# Minibinder mutants against a MIP18 family-like domain-containing protein

The target was a MIP18 family-like domain-containing protein from Alphaproteobacteria.

Target sequence: MNDPQEPMEGTPLIAPSTTDHPLYDAVTEACRGVYDPEIPVNIYDLGLIYTVDISPENEVKIVMTLTAPGCPVAGEMPGWVADAVEPLDGVKQVDVQLTWEPPWGMDMMSDEARLELGFM

Starting binder sequence: SDALRLRRFHAALRRLNKILKRYLSPEEFRVMKTIYDMVMAGASDREAREFLKNQPLSEETYQKLLKTFEIAYGRYFRFVDRVARRARQ

The predicted pose of the binder on its target:
Amino acid sequence: MNDPQEPMEGTPLIAPSTTDHPLYDAVTEACRGVYDPEIPVNIYDLGLIYTVDISPENEVKIVMTLTAPGCPVAGEMPGWVADAVEPLDGVKQVDVQLTWEPPWGMDMMSDEARLELGFM
Amino acid sequence: SDALRLRRFHAALRRLNKILKRYLSPEEFRVMKTIYDMVMAGASDREAREFLKNQPLSEETYQKLLKTFEIAYGRYFRFVDRVARRARQ
Repeated sequence: MNDPQEPMEGTPLIAPSTTDHPLYDAVTEACRGVYDPEIPVNIYDLGLIYTVDISPENEVKIVMTLTAPGCPVAGEMPGWVADAVEPLDGVKQVDVQLTWEPPWGMDMMSDEARLELGFM
Repeated sequence: SDALRLRRFHAALRRLNKILKRYLSPEEFRVMKTIYDMVMAGASDREAREFLKNQPLSEETYQKLLKTFEIAYGRYFRFVDRVARRARQ
């Protein structure tokens, strides 16, 4: 179990995740390759990925949200995330689940996202 | 672990430095790159801030870079301070 106070600092994740798993960094890097169609920042840095859980058997479960409930890509983006993660070496299975709780807000963005958007 | 967290903070600082290179003027980026190099070599928050304060910058540029520094390095230095405090116990 990660210390929620310390592992959560410097990351956009809002709940405990399996951040010590050997595949964790590869999975989150794959998520940084997926972009929101409206905001020119990757979805991980936007804070759209709420949890990343990876079993000892390398089964990946991701809980994520969207910037707004009426987003026209609501049905597609979980598939984009799954498509980015599934081909990673060692990953056995990927399940990506959409949630609306808690609602996304700009305070969930990483320092990278806040900095970059502040220059735009 | 503290070691894993430190590695992730360093990775984040590298990403932030790349963002700064993209958006800052060459002169502004030289200042922030020097700060990045100082921090990766172990400089403290105080040392980095003093370096920034001593640069020949307009007030507008100084305030821009100070805000940039606080966004980019604030969480890192809070983490480093917390680790140092634990080591003294």

All structures and effects on binding were computed from predicted complexes, not measured.

## p.Arg5Asp and p.Tyr23Val

The mutant combining p.Arg5Asp and p.Tyr23Val ranked far worse than the starting design, which remained the incumbent. In binder helix 1, Arg5 had rested against target Glu6, while Tyr23 had hydrogen-bonded to target Glu116 and lain against Phe119 and Met120. The mutant could not be placed reliably, and neither mutation could be blamed separately.

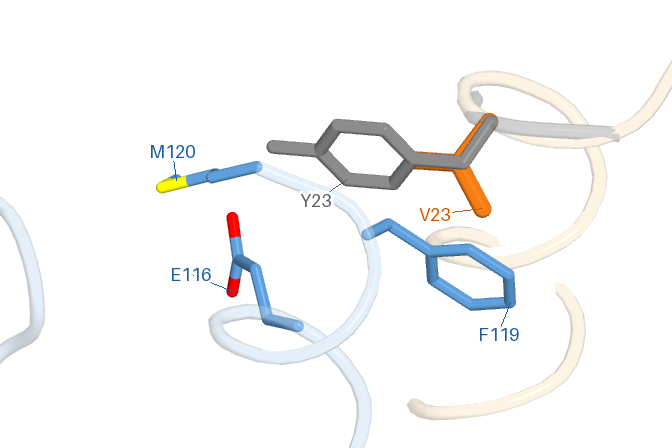
Mutation p.Tyr23Val overlaid on the incumbent's pose, with the old side chain gray, the new one orange, and target Glu116, Phe119 and Met120 blue. Here and below, any dashes link polar atoms that lie close in one sampled model; some don't hold up in repeat predictions, and the text doesn't count them.

## p.Arg8Val and p.Thr68Val

Together, p.Arg8Val and p.Thr68Val were predicted to impair binding severely. Arg8, in helix 1, had formed a salt bridge with target Asp25, hydrogen-bonded to the Thr19 backbone and leaned on Tyr24. Thr68, in helix 4, had only grazed target Leu115 and Phe119. No dependable binding mode emerged, and both mutations were dropped.

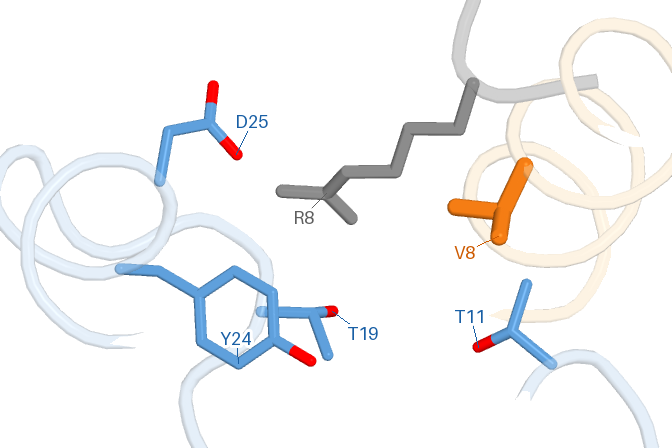
Mutation p.Arg8Val with target Thr11, Thr19, Tyr24 and Asp25.

## p.Ala12Asn

The p.Ala12Asn mutant came out far behind in the prediction. Ala12, in helix 1, had made marginal contact with target Glu112. A larger, polar side chain may have fitted poorly there, but the modelled complex was too uncertain to show a cause.

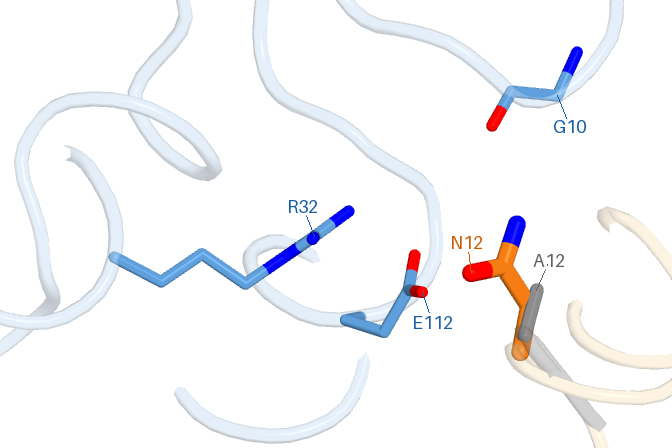
Mutation p.Ala12Asn overlaid on the incumbent's pose, with target Gly10, Arg32 and Glu112.

## p.Arg8Val

On its own, p.Arg8Val was predicted to be very harmful and left the binder's position unresolved. The loss therefore needed no change at binder position 68. Short, uncharged valine could reproduce neither arginine's salt bridge to target Asp25 nor its hydrogen bond to Thr19.

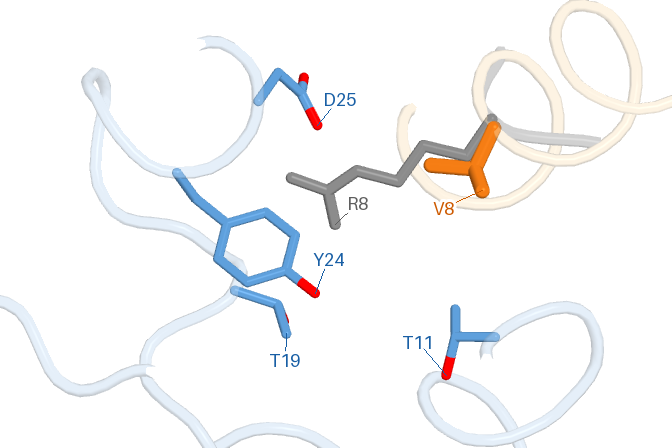
Mutation p.Arg8Val overlaid on the incumbent's pose, with target Thr19, Tyr24 and Asp25.

## p.Phe9His and p.Arg86Thr

The pair p.Phe9His and p.Arg86Thr was predicted to be harmless but offered no gain, so the incumbent stayed. Neither position, in helices 1 and 4 respectively, contacted the target consistently before or after mutation.

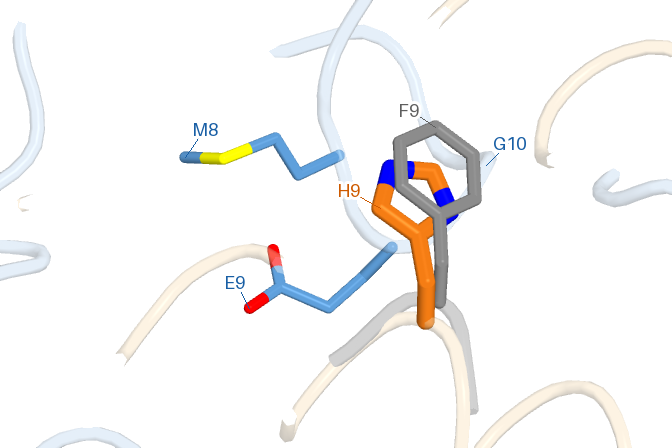
Mutation p.Phe9His with target Met8, Glu9 and Gly10.

## p.Ala12Tyr

The p.Ala12Tyr mutant was expected to be a weaker binder. Where alanine had just brushed target Glu112, tyrosine lay against Asp111 and Glu112 and hydrogen-bonded to Asp111. These added contacts did not explain the decline, although the asparagine and tyrosine results together suggested a preference for a small residue.

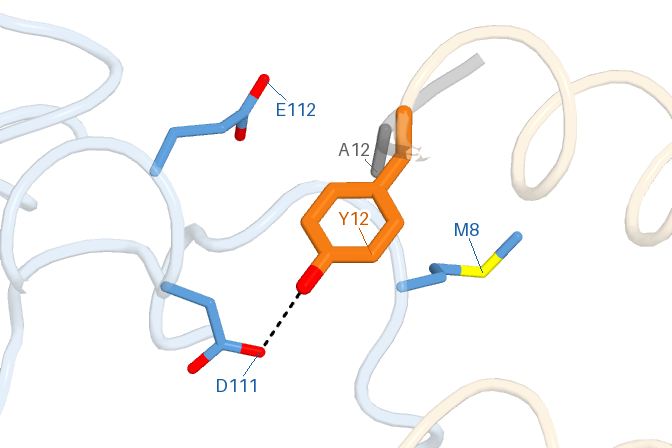
Mutation p.Ala12Tyr with target Met8, Asp111 and Glu112.

## p.Arg15Tyr

With p.Arg15Tyr, the design ranked far worse and had no credible placement. Arg15, in helix 1, had formed a salt bridge with target Glu112 and pressed against target Arg32 despite their shared charge. The salt bridge, unavailable to neutral tyrosine, probably outweighed that repulsion.

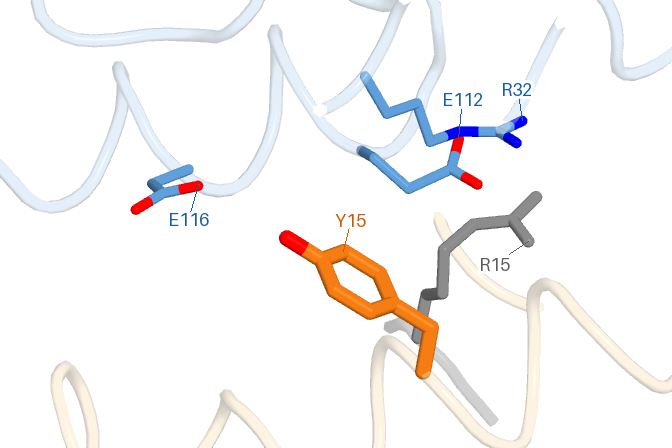
Mutation p.Arg15Tyr overlaid on the incumbent's pose, with target Arg32, Glu112 and Glu116.

## p.Arg15Asp

The charge reversal p.Arg15Asp was predicted to impair binding. Aspartate could in principle have paired with target Arg32, but it found no lasting partner, and the binder sat differently. The salt bridge to target Glu112 was lost, again suggesting a need for positive charge.

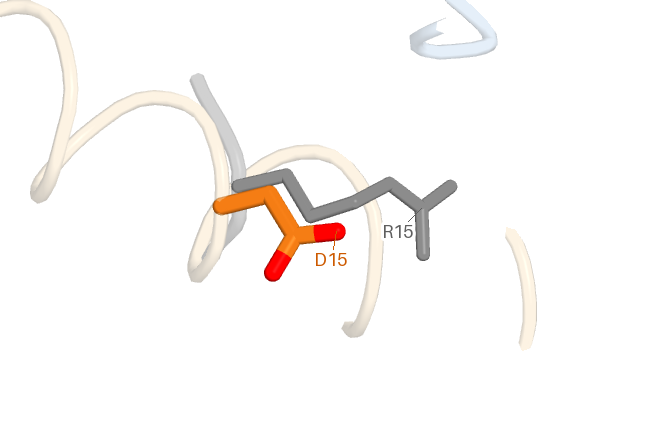
Mutation p.Arg15Asp with the incumbent overlaid on the new pose and no target residue near enough to draw.

## p.Arg8Ile

The p.Arg8Ile mutant was expected to be a much weaker binder, and no trustworthy complex was obtained. Isoleucine offered more hydrophobic surface than valine, but presumably shared its inability to replace the polar bonds to target Thr19 and Asp25.

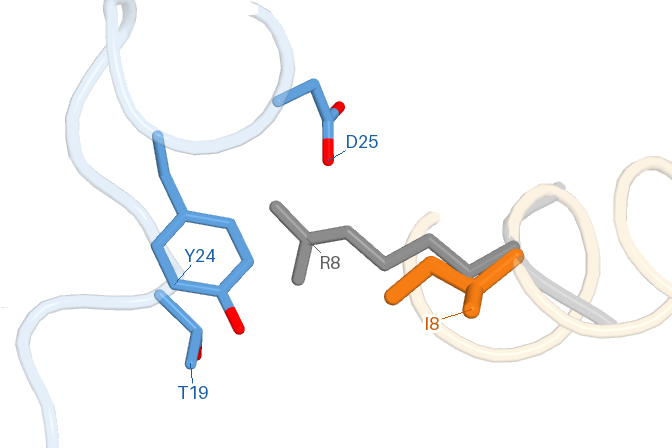
Mutation p.Arg8Ile overlaid on the incumbent's pose, with target Thr19, Tyr24 and Asp25.

## p.Arg22Asn

Late in helix 1, p.Arg22Asn was predicted to be harmful. Arginine had formed a salt bridge with target Glu116, whereas the shorter, neutral asparagine held no stable contact. Binder Arg15, Ile19 and Leu20 also lost their packing against target Arg32, Glu116 and Leu115, respectively, suggesting that the bridge helped seat the helix.

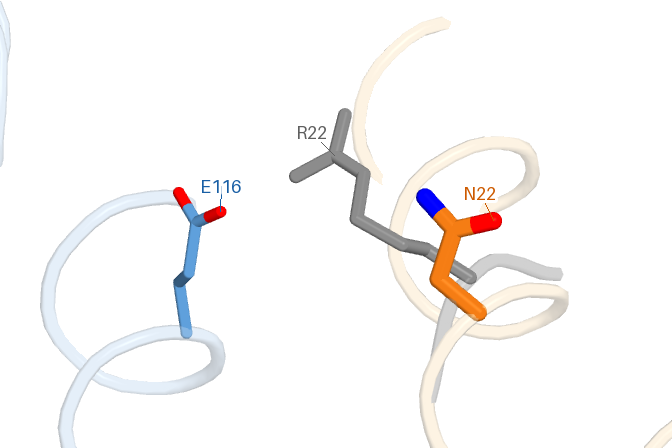
Mutation p.Arg22Asn with target Glu116.

## p.Asp2Arg and p.Arg75Pro

The mutant carrying p.Asp2Arg and p.Arg75Pro came out behind in the prediction. Binder position 2 had no persistent contact in either form. In helix 4, Arg75 had formed a salt bridge with target Asp111, while proline merely skimmed target Phe119 in an altered binding mode. Proline may have distorted the helix, but its effect was not isolated.

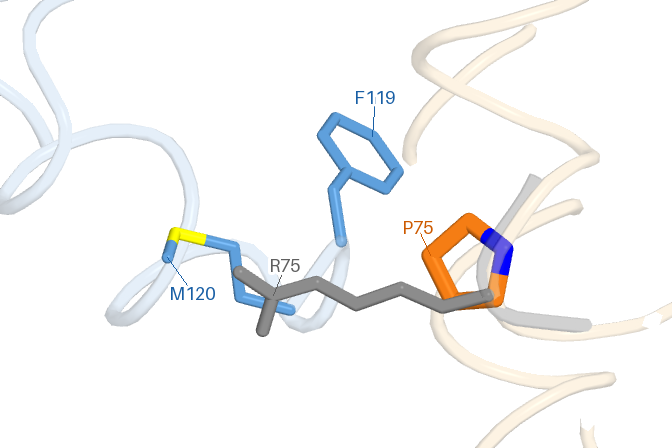
Mutation p.Arg75Pro with target Phe119 and Met120, the incumbent overlaid on the new pose.

## p.Asp2His and p.Tyr23Phe

Combining p.Asp2His with p.Tyr23Phe was predicted to impair binding greatly, and the binder's placement became uncertain. Phenylalanine kept the ring of Tyr23 but lacked a hydroxyl for hydrogen bonding to target Glu116. Since binder Asp2 had made no regular contact, the missing hydroxyl was the likelier cause, though it was not tested alone.

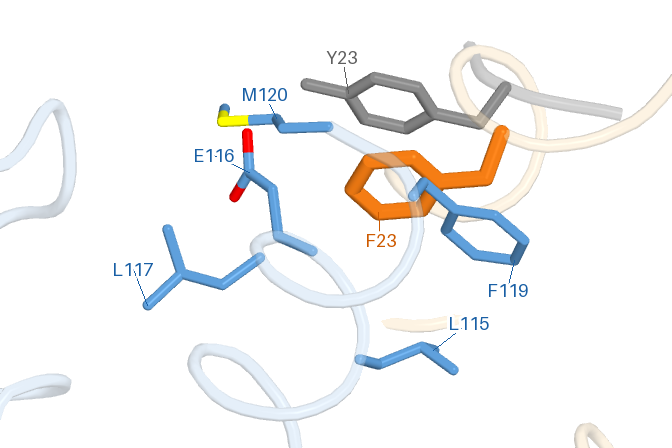
Mutation p.Tyr23Phe overlaid on the incumbent's pose, with target Glu116, Phe119 and Met120.

## p.Arg5Gln and p.Arg75Lys

The mutant with p.Arg5Gln and p.Arg75Lys ranked better and became the incumbent. Binder position 5 switched from target Glu6 to Met8. Lys75 gave up arginine's salt bridge to target Asp111 and its proximity to the like-charged Arg114, instead meeting Pro7 and hydrogen-bonding to the backbone of Met8 and Gly10.

Binder Arg8 and Arg15 also gained contacts with target Glu9, and binder Arg78 with target Pro7. Closer engagement of this N-terminal loop plausibly explained the gain, which could not be assigned to either mutation.

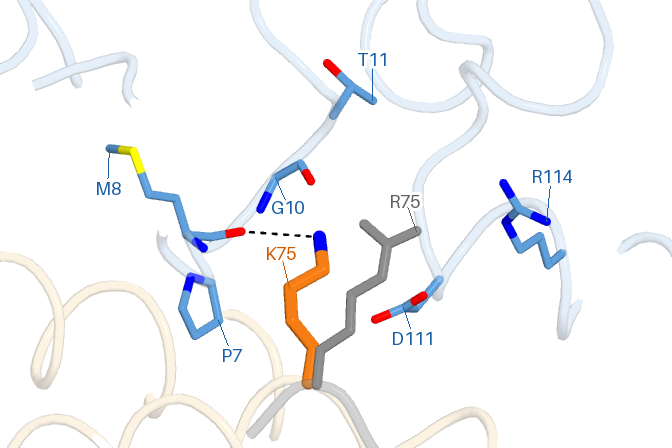
Mutation p.Arg75Lys with target Pro7, Met8, Gly10, Asp111 and Arg114.

## p.Leu16Ile

In helix 1, p.Leu16Ile was predicted to improve binding and was carried forward. The incumbent's leucine had lain against only target Glu112, whereas isoleucine also reached Leu115, perhaps because its branching suited that hydrophobic surface. Binder Ile71 gained contact with target Asp111, and binder Lys75 formed a salt bridge there while losing its bond to target Met8. Binder Leu20 parted from target Leu115.

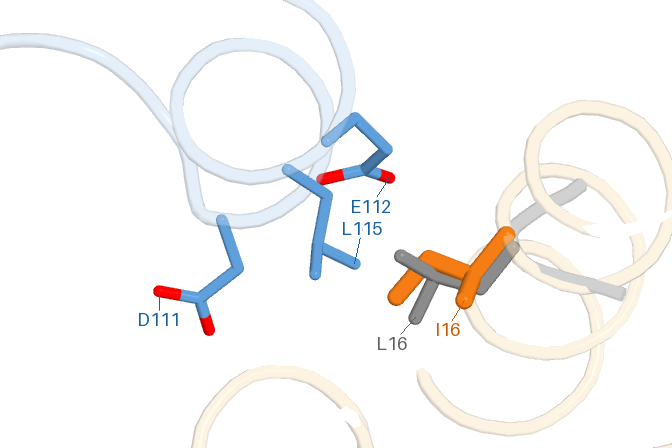
Mutation p.Leu16Ile with target Asp111, Glu112 and Leu115.

## p.Ala72Leu

The p.Ala72Leu mutant fell far behind the incumbent in the prediction. Ala72, in helix 4, had been in only light contact with target Leu115. Leucine may have overfilled the space, although no reliable complex was available to confirm crowding.

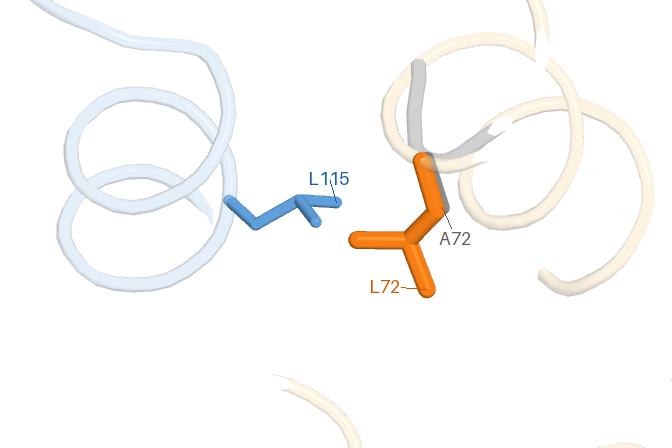
Mutation p.Ala72Leu overlaid on the incumbent's pose, with target Leu115.

## p.Gln5Ile

The p.Gln5Ile mutant ranked about level with the incumbent and was not retained. Isoleucine gave up glutamine's contact with target Met8, and binder Arg8, Ala12 and Arg15 lost theirs with target Glu9. The contacts did not explain why the ranking held.

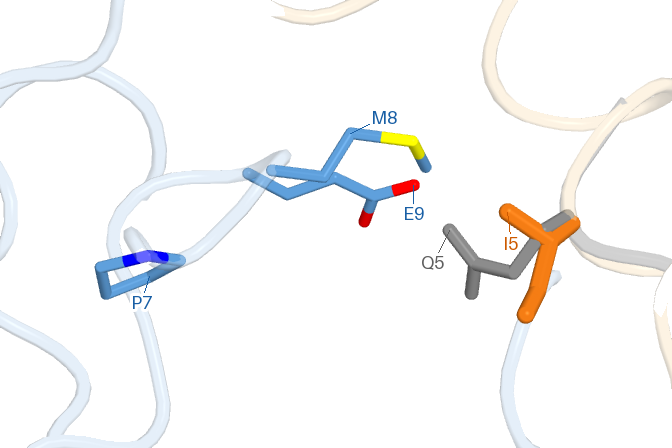
Mutation p.Gln5Ile with target Pro7, Met8 and Glu9.

## p.Phe9His and p.Arg15Asp

Joining p.Phe9His to p.Arg15Asp was expected to give a much weaker binder. In this incumbent, Phe9 had rested on target Met8 and Glu9, and Arg15 had formed salt bridges with target Glu9 and Glu112. Both positions disengaged, and the binder shifted. The charge reversal had already ranked worse alone, but p.Phe9His might also have mattered now that Phe9 touched the target.

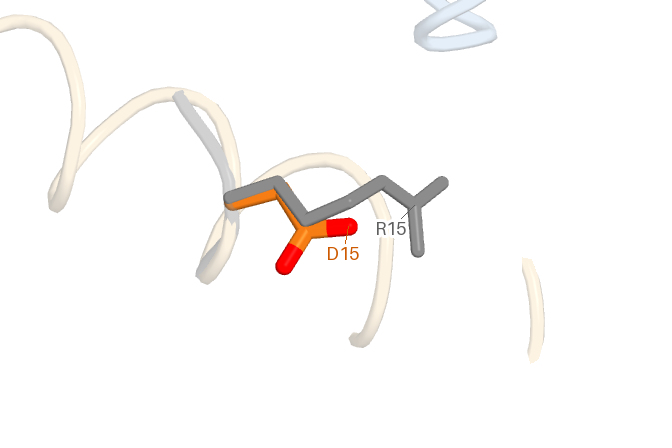
Mutation p.Arg15Asp with the incumbent overlaid on the new pose and no target residue within drawing range.

## p.Tyr23Lys

The mutation p.Tyr23Lys was predicted to be helpful and entered the incumbent. Lysine lost tyrosine's contact with target Phe119 but stayed against Glu116 and Met120 and hydrogen-bonded to the Glu116 backbone. Binder Ile19 and Leu20 gained contact with target Leu115, and binder Leu24 with target Met120, as Leu20 and Leu24 left Phe119. A hydrogen-bond donor thus seemed more useful than a ring, consistent with the valine and phenylalanine double mutants.

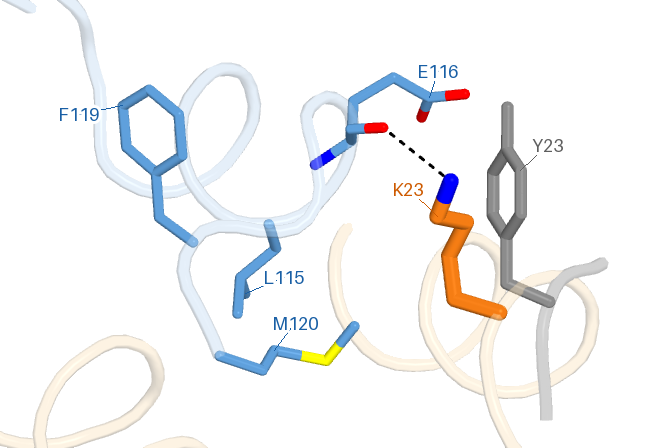
Mutation p.Tyr23Lys with target Leu115, Glu116, Phe119 and Met120.

## p.Leu20Tyr

The p.Leu20Tyr mutant ranked far worse and was discarded. Leucine, in helix 1, had nestled against target Leu115, which tyrosine scarcely contacted. Binder Ile19, Leu24 and Arg78 separated from target Glu116, Met120 and Pro7, respectively, although binder Lys75 gained a salt bridge to target Asp111. The bulky ring probably disturbed the surrounding fit.

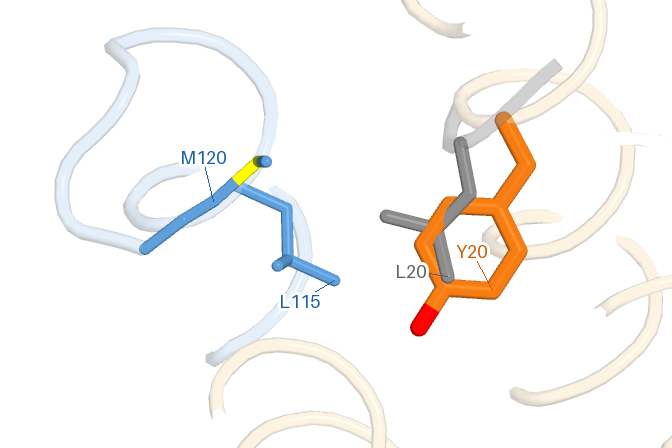
Mutation p.Leu20Tyr with target Leu115 and Met120.

## p.Arg5Gln, p.Leu16Ile, p.Tyr23Lys and p.Arg75Lys combined

The best design carried these four mutations, ranked far better than the start and had a confidently predicted interface.

Final binder sequence: SDALQLRRFHAALRRINKILKRKLSPEEFRVMKTIYDMVMAGASDREAREFLKNQPLSEETYQKLLKTFEIAYGKYFRFVDRVARRARQ

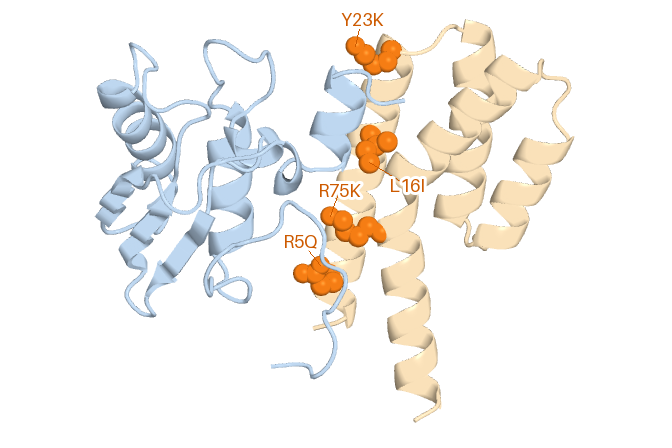
The final complex, with the target pale blue, the binder pale orange and side chains differing from the start as orange spheres.

Overall, the predictions favored long, positive side chains along binder helix 1, facing the target's acidic residues: Arg8 for Asp25, Arg15 for Glu9 and Glu112, and Arg22 for Glu116. They favored aliphatic residues at binder positions 16, 19, 20 and 71 around target Leu115, and a long hydrogen-bond donor at binder position 23, with lysine the best tried. Binder Gln5 and Lys75 were favored as a pair and, with Phe9, engaged the target's N-terminal loop, although position 5 tolerated isoleucine.

The predictions argued against replacing binder arginines 8, 15 or 22 with neutral or acidic residues, enlarging Ala12 or Ala72, or placing tyrosine at position 20. Less certainly, because the evidence came from double mutants, they disfavored proline at position 75 and nonpolar residues at position 23.